Designing a nanobody against a trypanosome acetyltransferase

An aspartate near the N-terminus, just ahead of a strand, was the most distinctive residue of this site, engaged through both its charge and its backbone. It belonged to the target, glucosamine 6-phosphate N-acetyltransferase from Trypanosoma brucei brucei, and the binder was a nanobody of 121 residues. All structures and binding outcomes here were predicted by computation, and none came from an experiment.

Target sequence: MTDIVDLELRVLEESDLSSHLELLGHLTEAPPLSGVELANIADMRRRAGIVTKVFCHQPTGRIVGSASLMIQPKFTRGGRAVGHIEDVVVDPSYRGAGLGKALIMDLCEISRSKGCYKVILDSSEKSLPFYEKLGFRAHERQMRLDL

Starting nanobody: QVQLQESGGGLVQPGGSLRLSCAASGFTLSDANMSWVRQAPGEGREWVSFIWYHDGNVYYADSVKGRFTIARDNVKNTLYLLMDSLKSDDTAVYYCAKDKSPYRVFAPEYWGQGTQVTVSS

Predicted complex (target, then binder):
Amino acid sequence: MTDIVDLELRVLEESDLSSHLELLGHLTEAPPLSGVELANIADMRRRAGIVTKVFCHQPTGRIVGSASLMIQPKFTRGGRAVGHIEDVVVDPSYRGAGLGKALIMDLCEISRSKGCYKVILDSSEKSLPFYEKLGFRAHERQMRLDL
Amino acid sequence: QVQLQESGGGLVQPGGSLRLSCAASGFTLSDANMSWVRQAPGEGREWVSFIWYHDGNVYYADSVKGRFTIARDNVKNTLYLLMDSLKSDDTAVYYCAKDKSPYRVFAPEYWGQGTQVTVSS
């Protein structure tokens, strides 16, 4: 890196939504949405208690890393909660700098502070070594029904 | 006040080794994201290595992977760069840098004065 980089780890903001959607295109299909559609989805996610943390490249305002957390209240285990991590993605240009690990660890700490007794996520086979190095273990299988 | 003082540079033959030190004062080293950044004459700055405050995870530029090692000594509050198998392309001034906050990365706020490393061809 030969220029000032300056990445800020922070909560996703409304001004980020377009850049964030572009970043998600590296993870899965992410066709364009209007500004109103993005704002509405962001509001629904906020009302559902979904926390999204990002790395923002300060010089350009581009979002180069993202991960989301939902804390699920439960009746079991004395009413303790479970953290669910989704949509983990890092811009390919920033691979190998530790951003993915930082996002996951930050969400795990948020989960701990909110009384979660575990954090779960779904991992591809390729990503298993990454999550295992962070202390995750393969546990059960995802069951998927396409609608 | 935050201060960073590099030392350990010098003239070395290709294939040689050096250990750079960065004595930190005014803050606890393990609370900060820290970098080694180098600059050759007439060139831009290159991040050589970076160490994350929270767990000490490390990053290395591809040009130095396997040859350089970043480490910190929290008792002495000192950051190190162990440089092995030095090449002429490693000739540069090496700076120790502290980022603005734990949540701002690759964002130096404080820099040391630099220490010259020269690898003779």
């Amino acid at each position: 890196m030969t220029d000032i980089v300056d990445l800020e780890l922070r909560v996703l903001e409304e001004s980020d939504l377009s850049s964030h959607l572009e970043l998600l295109g590296h993870l899965t299909e992410a066709p364009p949405l209007s500004g109103v559609e993005l704002a509405n989805i962001a509001d629904m996610r906020r009302r559902a208690g979904i926390v999204t943390k990002v790395f923002c490249h300060q010089p350009t305002g581009r979002i180069v890393g993202s991960a989301s957390l939902m804390i699920q209240p439960k009746f079991t285990r004395g009413g303790r909660a479970v953290g669910h991590i989704e949509d983990v993605v890092v811009d390919p240009s920033y691979r190998g700098a530790g951003l993915g690990k930082a996002l996951i660890m930050d969400l795990c700490e948020i989960s701990r502070s909110k009384g979660c007794y575990k954090v779960i996520l779904d991992s591809s086979e390729k990503s298993l070594p990454f999550y295992e190095k962070l202390g995750f273990r393969a546990h059960e299988r995802q069951m998927r029904l396409d609608l | 006040q935050v201060q960073l003082q590099e030392s350990g540079g010098g003239l070395v033959q290709p294939g040689g080794s050096l250990r750079l030190s960065c004595a930190a004062s005014g803050f606890t080293l393990s609370d900060a994201n820290m970098s080694w950044v180098r600059q050759a004459p007439g060139e831009g700055r290159e991040w050589v290595s970076f160490i994350w405050y929270h767990d000490g995870n490390v990053y290395y530029a591809d040009s130095v992977k396997g040859r350089f090692t970043i480490a910190r000594d929290n008792v002495k509050n000192t950051l190190y760069l162990l440089m092995d198998s030095l090449k002429s392309d490693d000739t540069a001034v090496y700076y120790c840098a502290k980022d603005k906050s734990p949540y701002r990365v690759f964002a130096p706020e404080y820099w040391g004065q630099g220490t010259q490393v020269t690898v003779s061809s």

Numbering runs sequentially along each chain and follows no antibody scheme. In the starting model, the binder's CDR3 made backbone hydrogen bonds with target Asp6, Leu7 and Leu9, while its Lys100 and Arg104 formed salt bridges with Asp6. CDR2 covered a target loop and the adjoining helix, from Ala97 to Ala102. Each variant was made from the best design so far, the incumbent, and compared with it.

The first change, Asp55Gly, removed a CDR2 side chain that formed a salt bridge with target Lys101. Its predicted effect on binding was probably negative. The variant could not be placed reliably on the target, but losing the charge pair was a plausible cost.

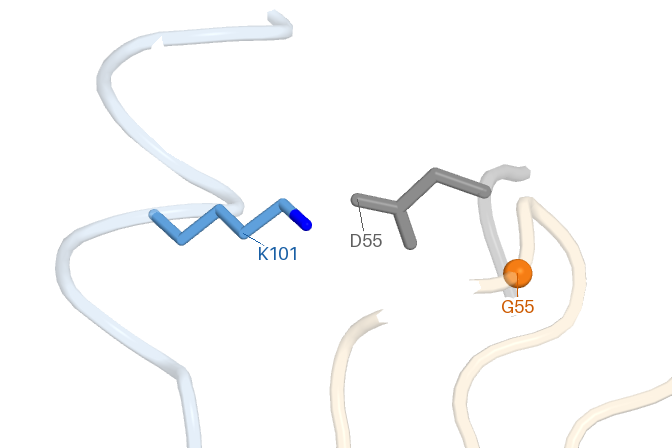
Asp55Gly beside target Lys101, with the old side chain in gray, the new residue in orange and the target in blue. The close-ups each come from a single predicted structure, whose polar contacts are dashed; the discussion ignores those that don't recur across predictions.

Tyr59His, Arg104Ser and Ala107Lys came together. Tyr59 had rested on target Met1 and Ala97, Arg104 had paired with Asp6 and touched Glu8 and Gln58, and Ala107 had lain against Asp6. Predicted affinity fell sharply relative to the incumbent. No dependable pose emerged, and the blame could not be divided among the changes.

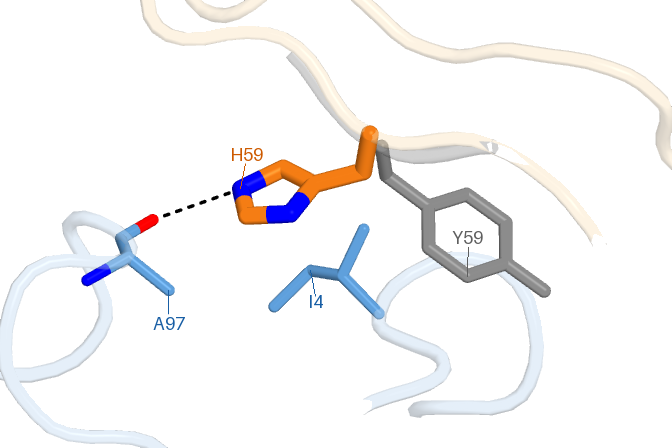
Tyr59His with target Ile4 and Ala97, the old binder overlaid on the new pose.

His54Met altered a CDR2 residue with no consistent target contact. Against the incumbent, this variant lost heavily on predicted affinity. Its placement was uncertain, and the contacts did not explain the loss.

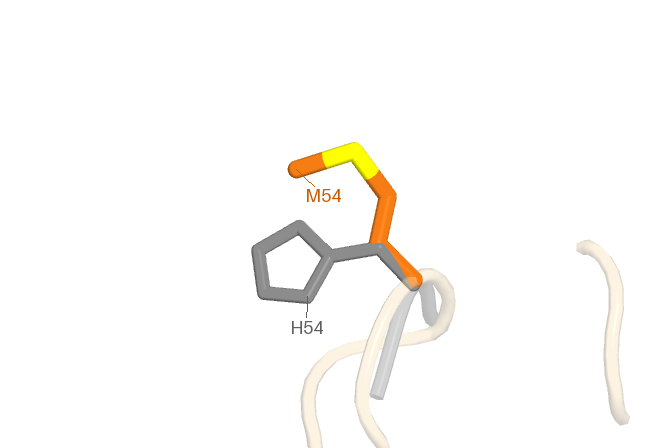
His54Met, the old binder overlaid on the new pose, with no target residue near enough to draw.

Tyr59Asn exchanged the ring lying on target Met1 and Ala97 for a small amide. In sum, the prediction was a setback. The new contacts could not be established, though asparagine probably covered less of the target loop than the broad ring had.

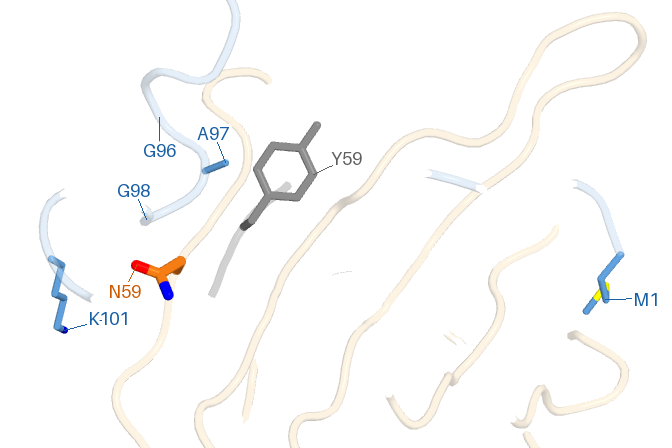
Tyr59Asn with target Met1, Gly96, Ala97, Gly98 and Lys101.

Trp52Thr replaced the CDR2 tryptophan that hydrogen-bonded to the backbone of target Ala97 and lay over Gly98, Leu99 and Ala102. This change within the binding region was predicted to strongly disfavor binding. No reliable complex resulted. Glycine and alanine leave backbone accessible to a flat ring, and threonine was presumably too small to span that surface.

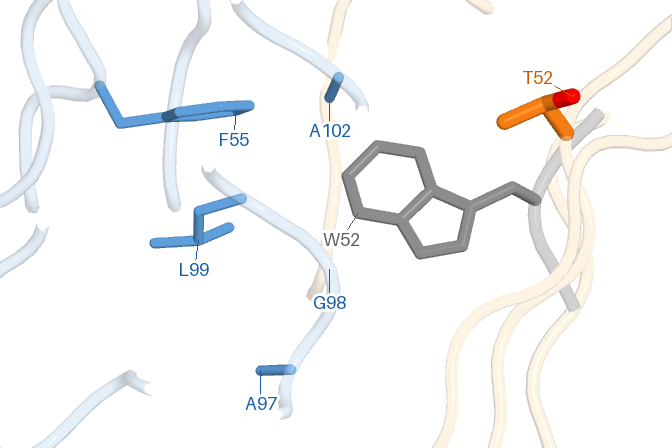
Trp52Thr with target Phe55, Ala97, Gly98, Leu99 and Ala102.

The next variant combined Asp55Asn, at the partner of target Lys101, with Pro102Glu and Pro108Ala, at CDR3 prolines lacking steady contacts. The thing to know about this set was that it greatly weakened the modelled interaction. The pose was unresolved. Lost charge pairing or a looser CDR3 could each have contributed.

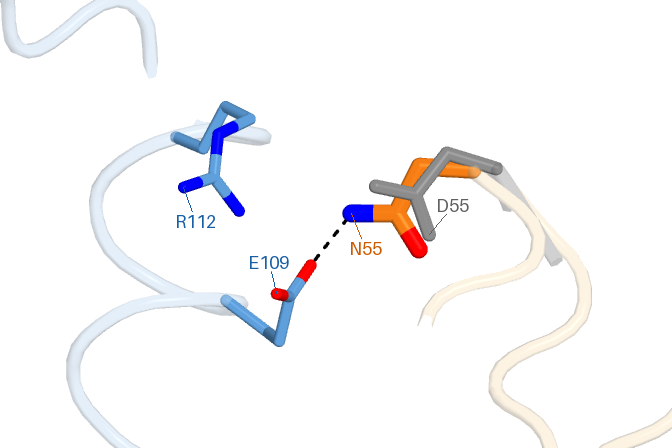
Asp55Asn with target Glu109 and Arg112, the old binder overlaid on the new pose.

Trp52Ile put a branched hydrocarbon in place of the indole covering target Gly98, Leu99 and Ala102. The computed effect on binding was strongly negative, again without a trustworthy pose. Together with the threonine result, this suggested that hydrophobicity alone was insufficient, and that the ring's breadth or its hydrogen bond to target Ala97 mattered.

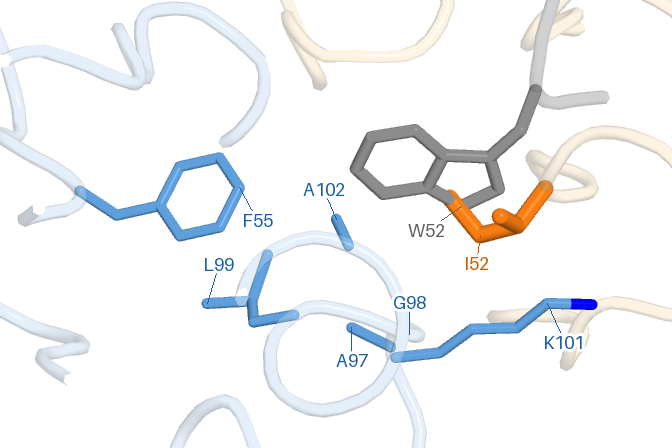
Trp52Ile with target Phe55, Ala97, Gly98, Leu99, Lys101 and Ala102.

Tyr103Arg changed a CDR3 residue whose backbone bonded to that of target Leu9. Predicted affinity increased slightly, and the variant became the incumbent. Arginine kept the same backbone bond and added no steady contact in this model, leaving the small gain unexplained.

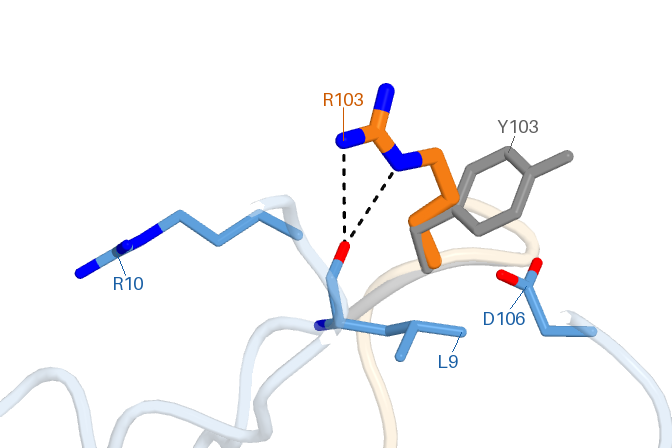
Tyr103Arg with target Leu9, Arg10 and Asp106.

Asn57Glu, Arg104Thr and Ala107Asn followed. Asn57 had leaned on target Lys101, Arg104 had paired with Asp6 and touched Glu8, and Ala107 had also met Asp6. The variant lost to the incumbent on predicted affinity and had no well-defined pose. Both variants that replaced binder Arg104 and Ala107 fared poorly, hinting that the fit around target Asp6 mattered, although neither isolated a cause.

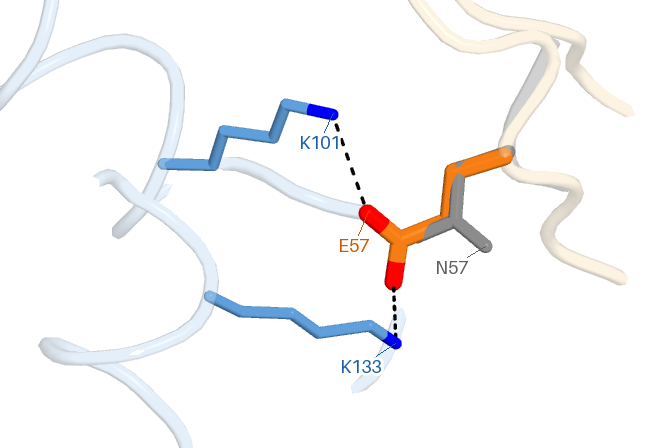
Asn57Glu with target Lys101 and Lys133, the old binder overlaid on the new pose.

Asn57Tyr, Arg103Gln and Phe106Tyr were tried together. Asn57 had touched target Lys101, Arg103 had bonded to the Leu9 backbone, and Phe106 had contacted Met1, Ile4 and Ala97 while bonding to the Asp6 backbone. Overall, the prediction was a neutral change, and the incumbent stayed. Tyr57 reached target Lys101, Met105 and the Ala102 backbone, Gln103 kept the Leu9 bond, and Tyr106 added hydrogen bonds to the Val5 and Ala97 backbones. Binder Asp55 lost its salt bridge, however, so gains and losses may have cancelled.

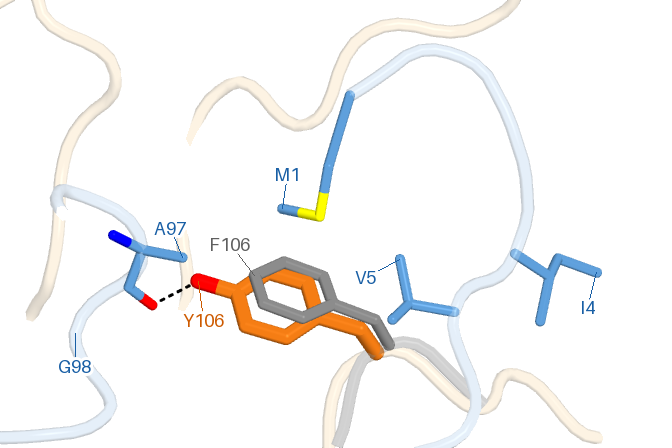
Phe106Tyr with target Met1, Ile4, Val5, Ala97 and Gly98.

Val105Lys changed the CDR3 residue paired through its backbone with target Leu7. This change in the binding region strongly disfavored binding in the prediction, and no credible pose remained. The valine had touched target Phe55 in the starting model, so a long, charged side chain probably suited this nonpolar spot badly.

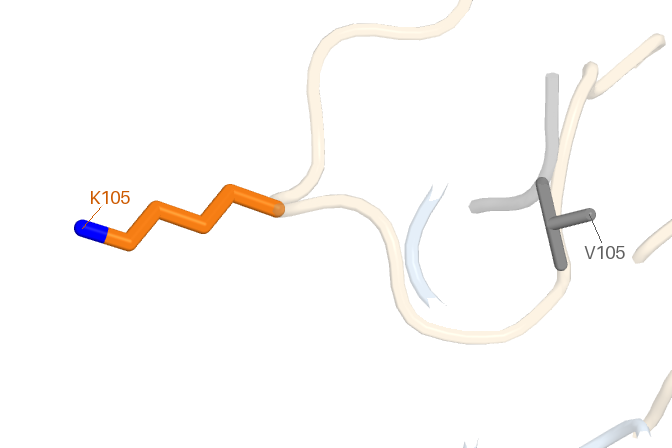
Val105Lys, the old binder overlaid on the new pose, with no target residue near enough to draw.

His54Asn, Asn57Asp and Pro102Arg came next. Of the old residues, only Asn57 had consistently touched the target, at Lys101. The point to remember was that this combination strengthened the predicted interaction, and it became the incumbent. Asp57 formed a salt bridge with target Lys101, while Asn54 and Arg102 made no steady contact. Elsewhere, binder Val37 and Pro108 took over from Phe106 against target Ile4. The new charge pair was the most direct explanation, though it was not tested alone.

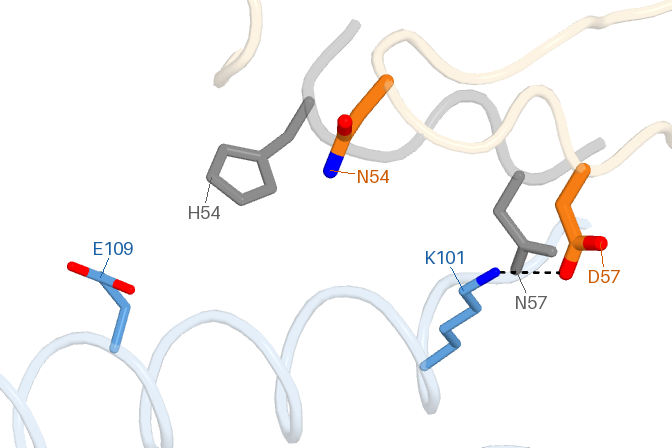
Asn57Asp and His54Asn with target Lys101 and Glu109.

Leu29Ile and Ser101Thr, at positions without regular target contacts, accompanied Pro108Ala, at the proline now resting on target Ile4. The predicted effect on binding was neutral, and the changes were not kept. Ala108 only grazed Ile4, while binder Arg45 and Trp47 gained backbone bonds to target Asp3 and Met1. Rearrangement around the target's N-terminus may have offset the lost packing.

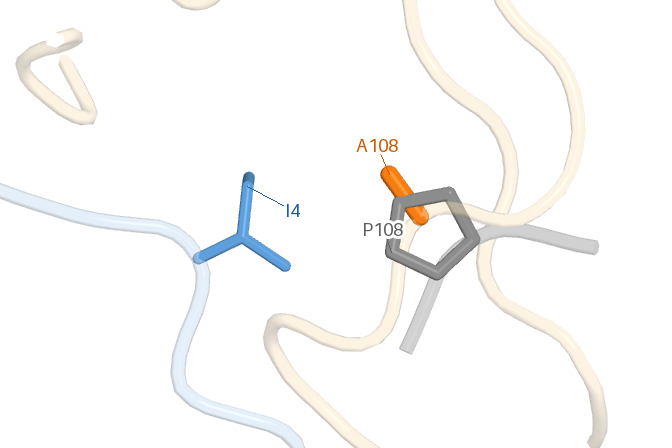
Pro108Ala with target Ile4.

Val58Thr introduced a hydroxyl at a CDR2 position with no stable target contact. Computed affinity rose slightly, making this the new incumbent. Thr58 made no steady contact either, but binder Trp52 regained packing against target Leu99, so the benefit may have come indirectly through the seating of CDR2.

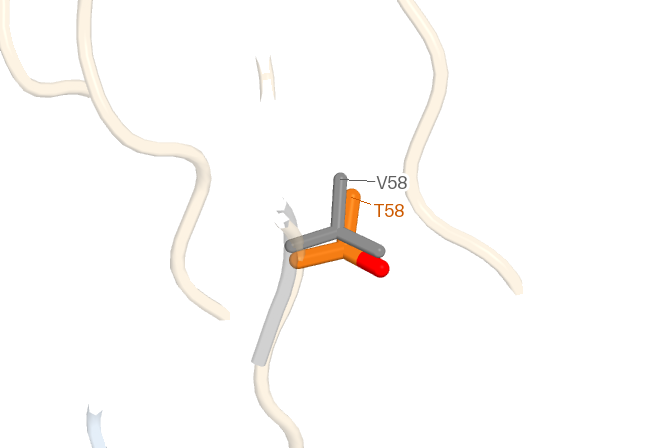
Val58Thr, with no target residue near enough to draw.

Tyr59Asp replaced the ring now spread over target Gly96, Ala97 and Gly98. Against the incumbent, the variant lost by a wide margin on predicted affinity. Asp59 scarcely reached that loop, and binder Trp52 lost both its bond to target Ala97 and its contact with Leu99. New framework contacts with target Thr2 and Ile4 did not compensate. As with asparagine, a short polar group seemed unable to stand in for tyrosine.

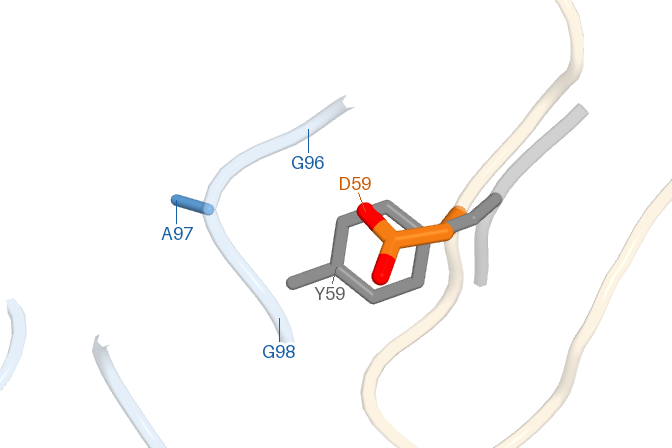
Tyr59Asp with target Gly96, Ala97 and Gly98.

Arg102Pro restored the original residue where arginine had no lasting target contact. The prediction amounted to a neutral change, so Arg102 stayed. Proline also lacked steady contacts, although neighboring Arg103 gained a salt bridge with target Glu8. This reversal suggested that the earlier combined gain owed more to His54Asn or Asn57Asp than to Pro102Arg.

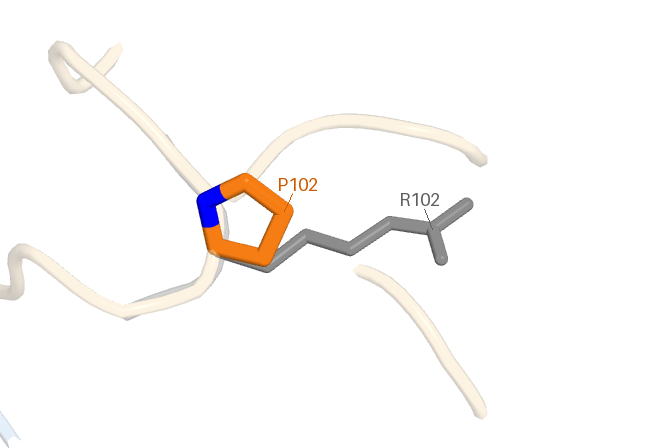
Arg102Pro, with no target residue near enough to draw.

Another variant joined Asp55Tyr, Arg103Tyr and Phe106Tyr. Asp55 had paired with target Lys101. Arg103, besides bonding to target Leu9, by now formed a salt bridge with Asp106 near the like-charged Lys53, and binder Phe106 engaged target Val5, Asp6 and Ala97. Together these interface changes were predicted to disfavor binding. Tyr55 lay against target Lys101 and Met105, Tyr103 against Leu9, and Tyr106 bonded to the Ala97 backbone. The added contacts apparently did not repay the lost salt bridges.

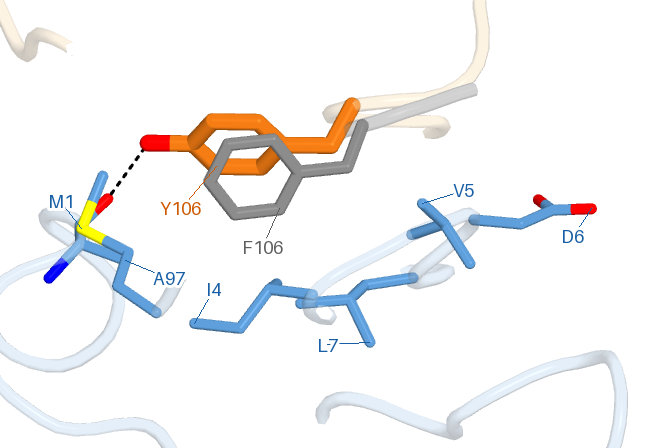
Phe106Tyr with target Met1, Ile4, Val5, Asp6, Leu7 and Ala97.

Asn54Gly, Asp57Asn and Arg103Tyr altered, respectively, a residue without steady contacts, a partner of target Lys101 and the partner of target Asp106. The main finding was a weaker predicted interaction. Asn57 still touched Lys101 and Tyr103 kept the backbone bond to target Leu9, but neither could form a salt bridge. Lost charge pairing was again a likely reason, though glycine may also have loosened CDR2.

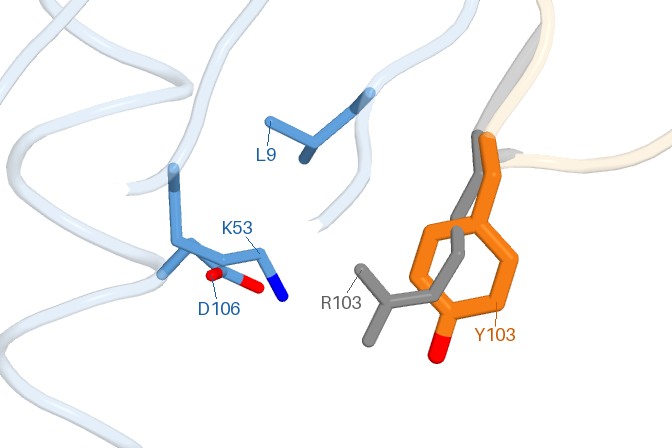
Arg103Tyr with target Leu9, Lys53 and Asp106.

The best design overall carried His54Asn, Asn57Asp, Val58Thr, Pro102Arg and Tyr103Arg. It was predicted to bind far better than the starting nanobody, and its interface was modelled with moderate confidence.

Final nanobody: QVQLQESGGGLVQPGGSLRLSCAASGFTLSDANMSWVRQAPGEGREWVSFIWYNDGDTYYADSVKGRFTIARDNVKNTLYLLMDSLKSDDTAVYYCAKDKSRRRVFAPEYWGQGTQVTVSS

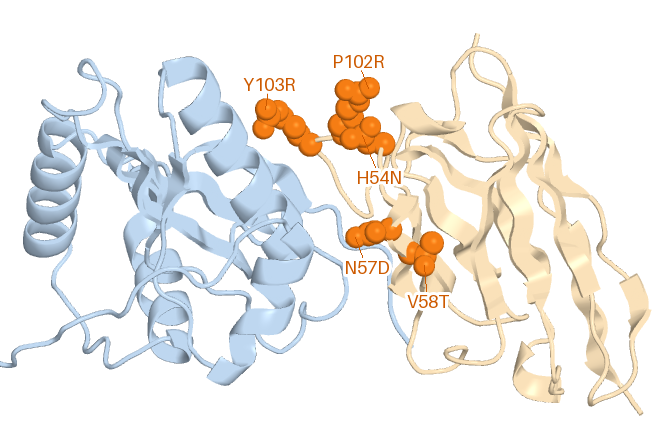
The whole final complex, with the target in pale blue, the binder in pale orange and side chains that differ from the start as orange spheres.

In CDR2, the predictions favored large aromatic side chains over the target surface around Ala97 and Gly98. Trp52 and Tyr59 had the clearest support, since every single replacement of either was predicted to weaken binding. They also favored acidic residues at binder positions 55 and 57, facing target Lys101, although that evidence came mostly from combined changes. Threonine was slightly preferred to valine at position 58.

In CDR3, the predictions favored backbone pairing along target Val5 to Leu9, with a compact nonpolar valine at binder position 105 and a slight preference for arginine over tyrosine at 103. The best models also kept an aromatic ring at binder position 106, and Lys100, Arg104 and a small Ala107 around target Asp6, though none of these was tested alone. The changes to avoid, by these predictions, were shrinking the CDR2 aromatics, placing lysine at 105 or methionine at 54, and giving up charges that complemented the target.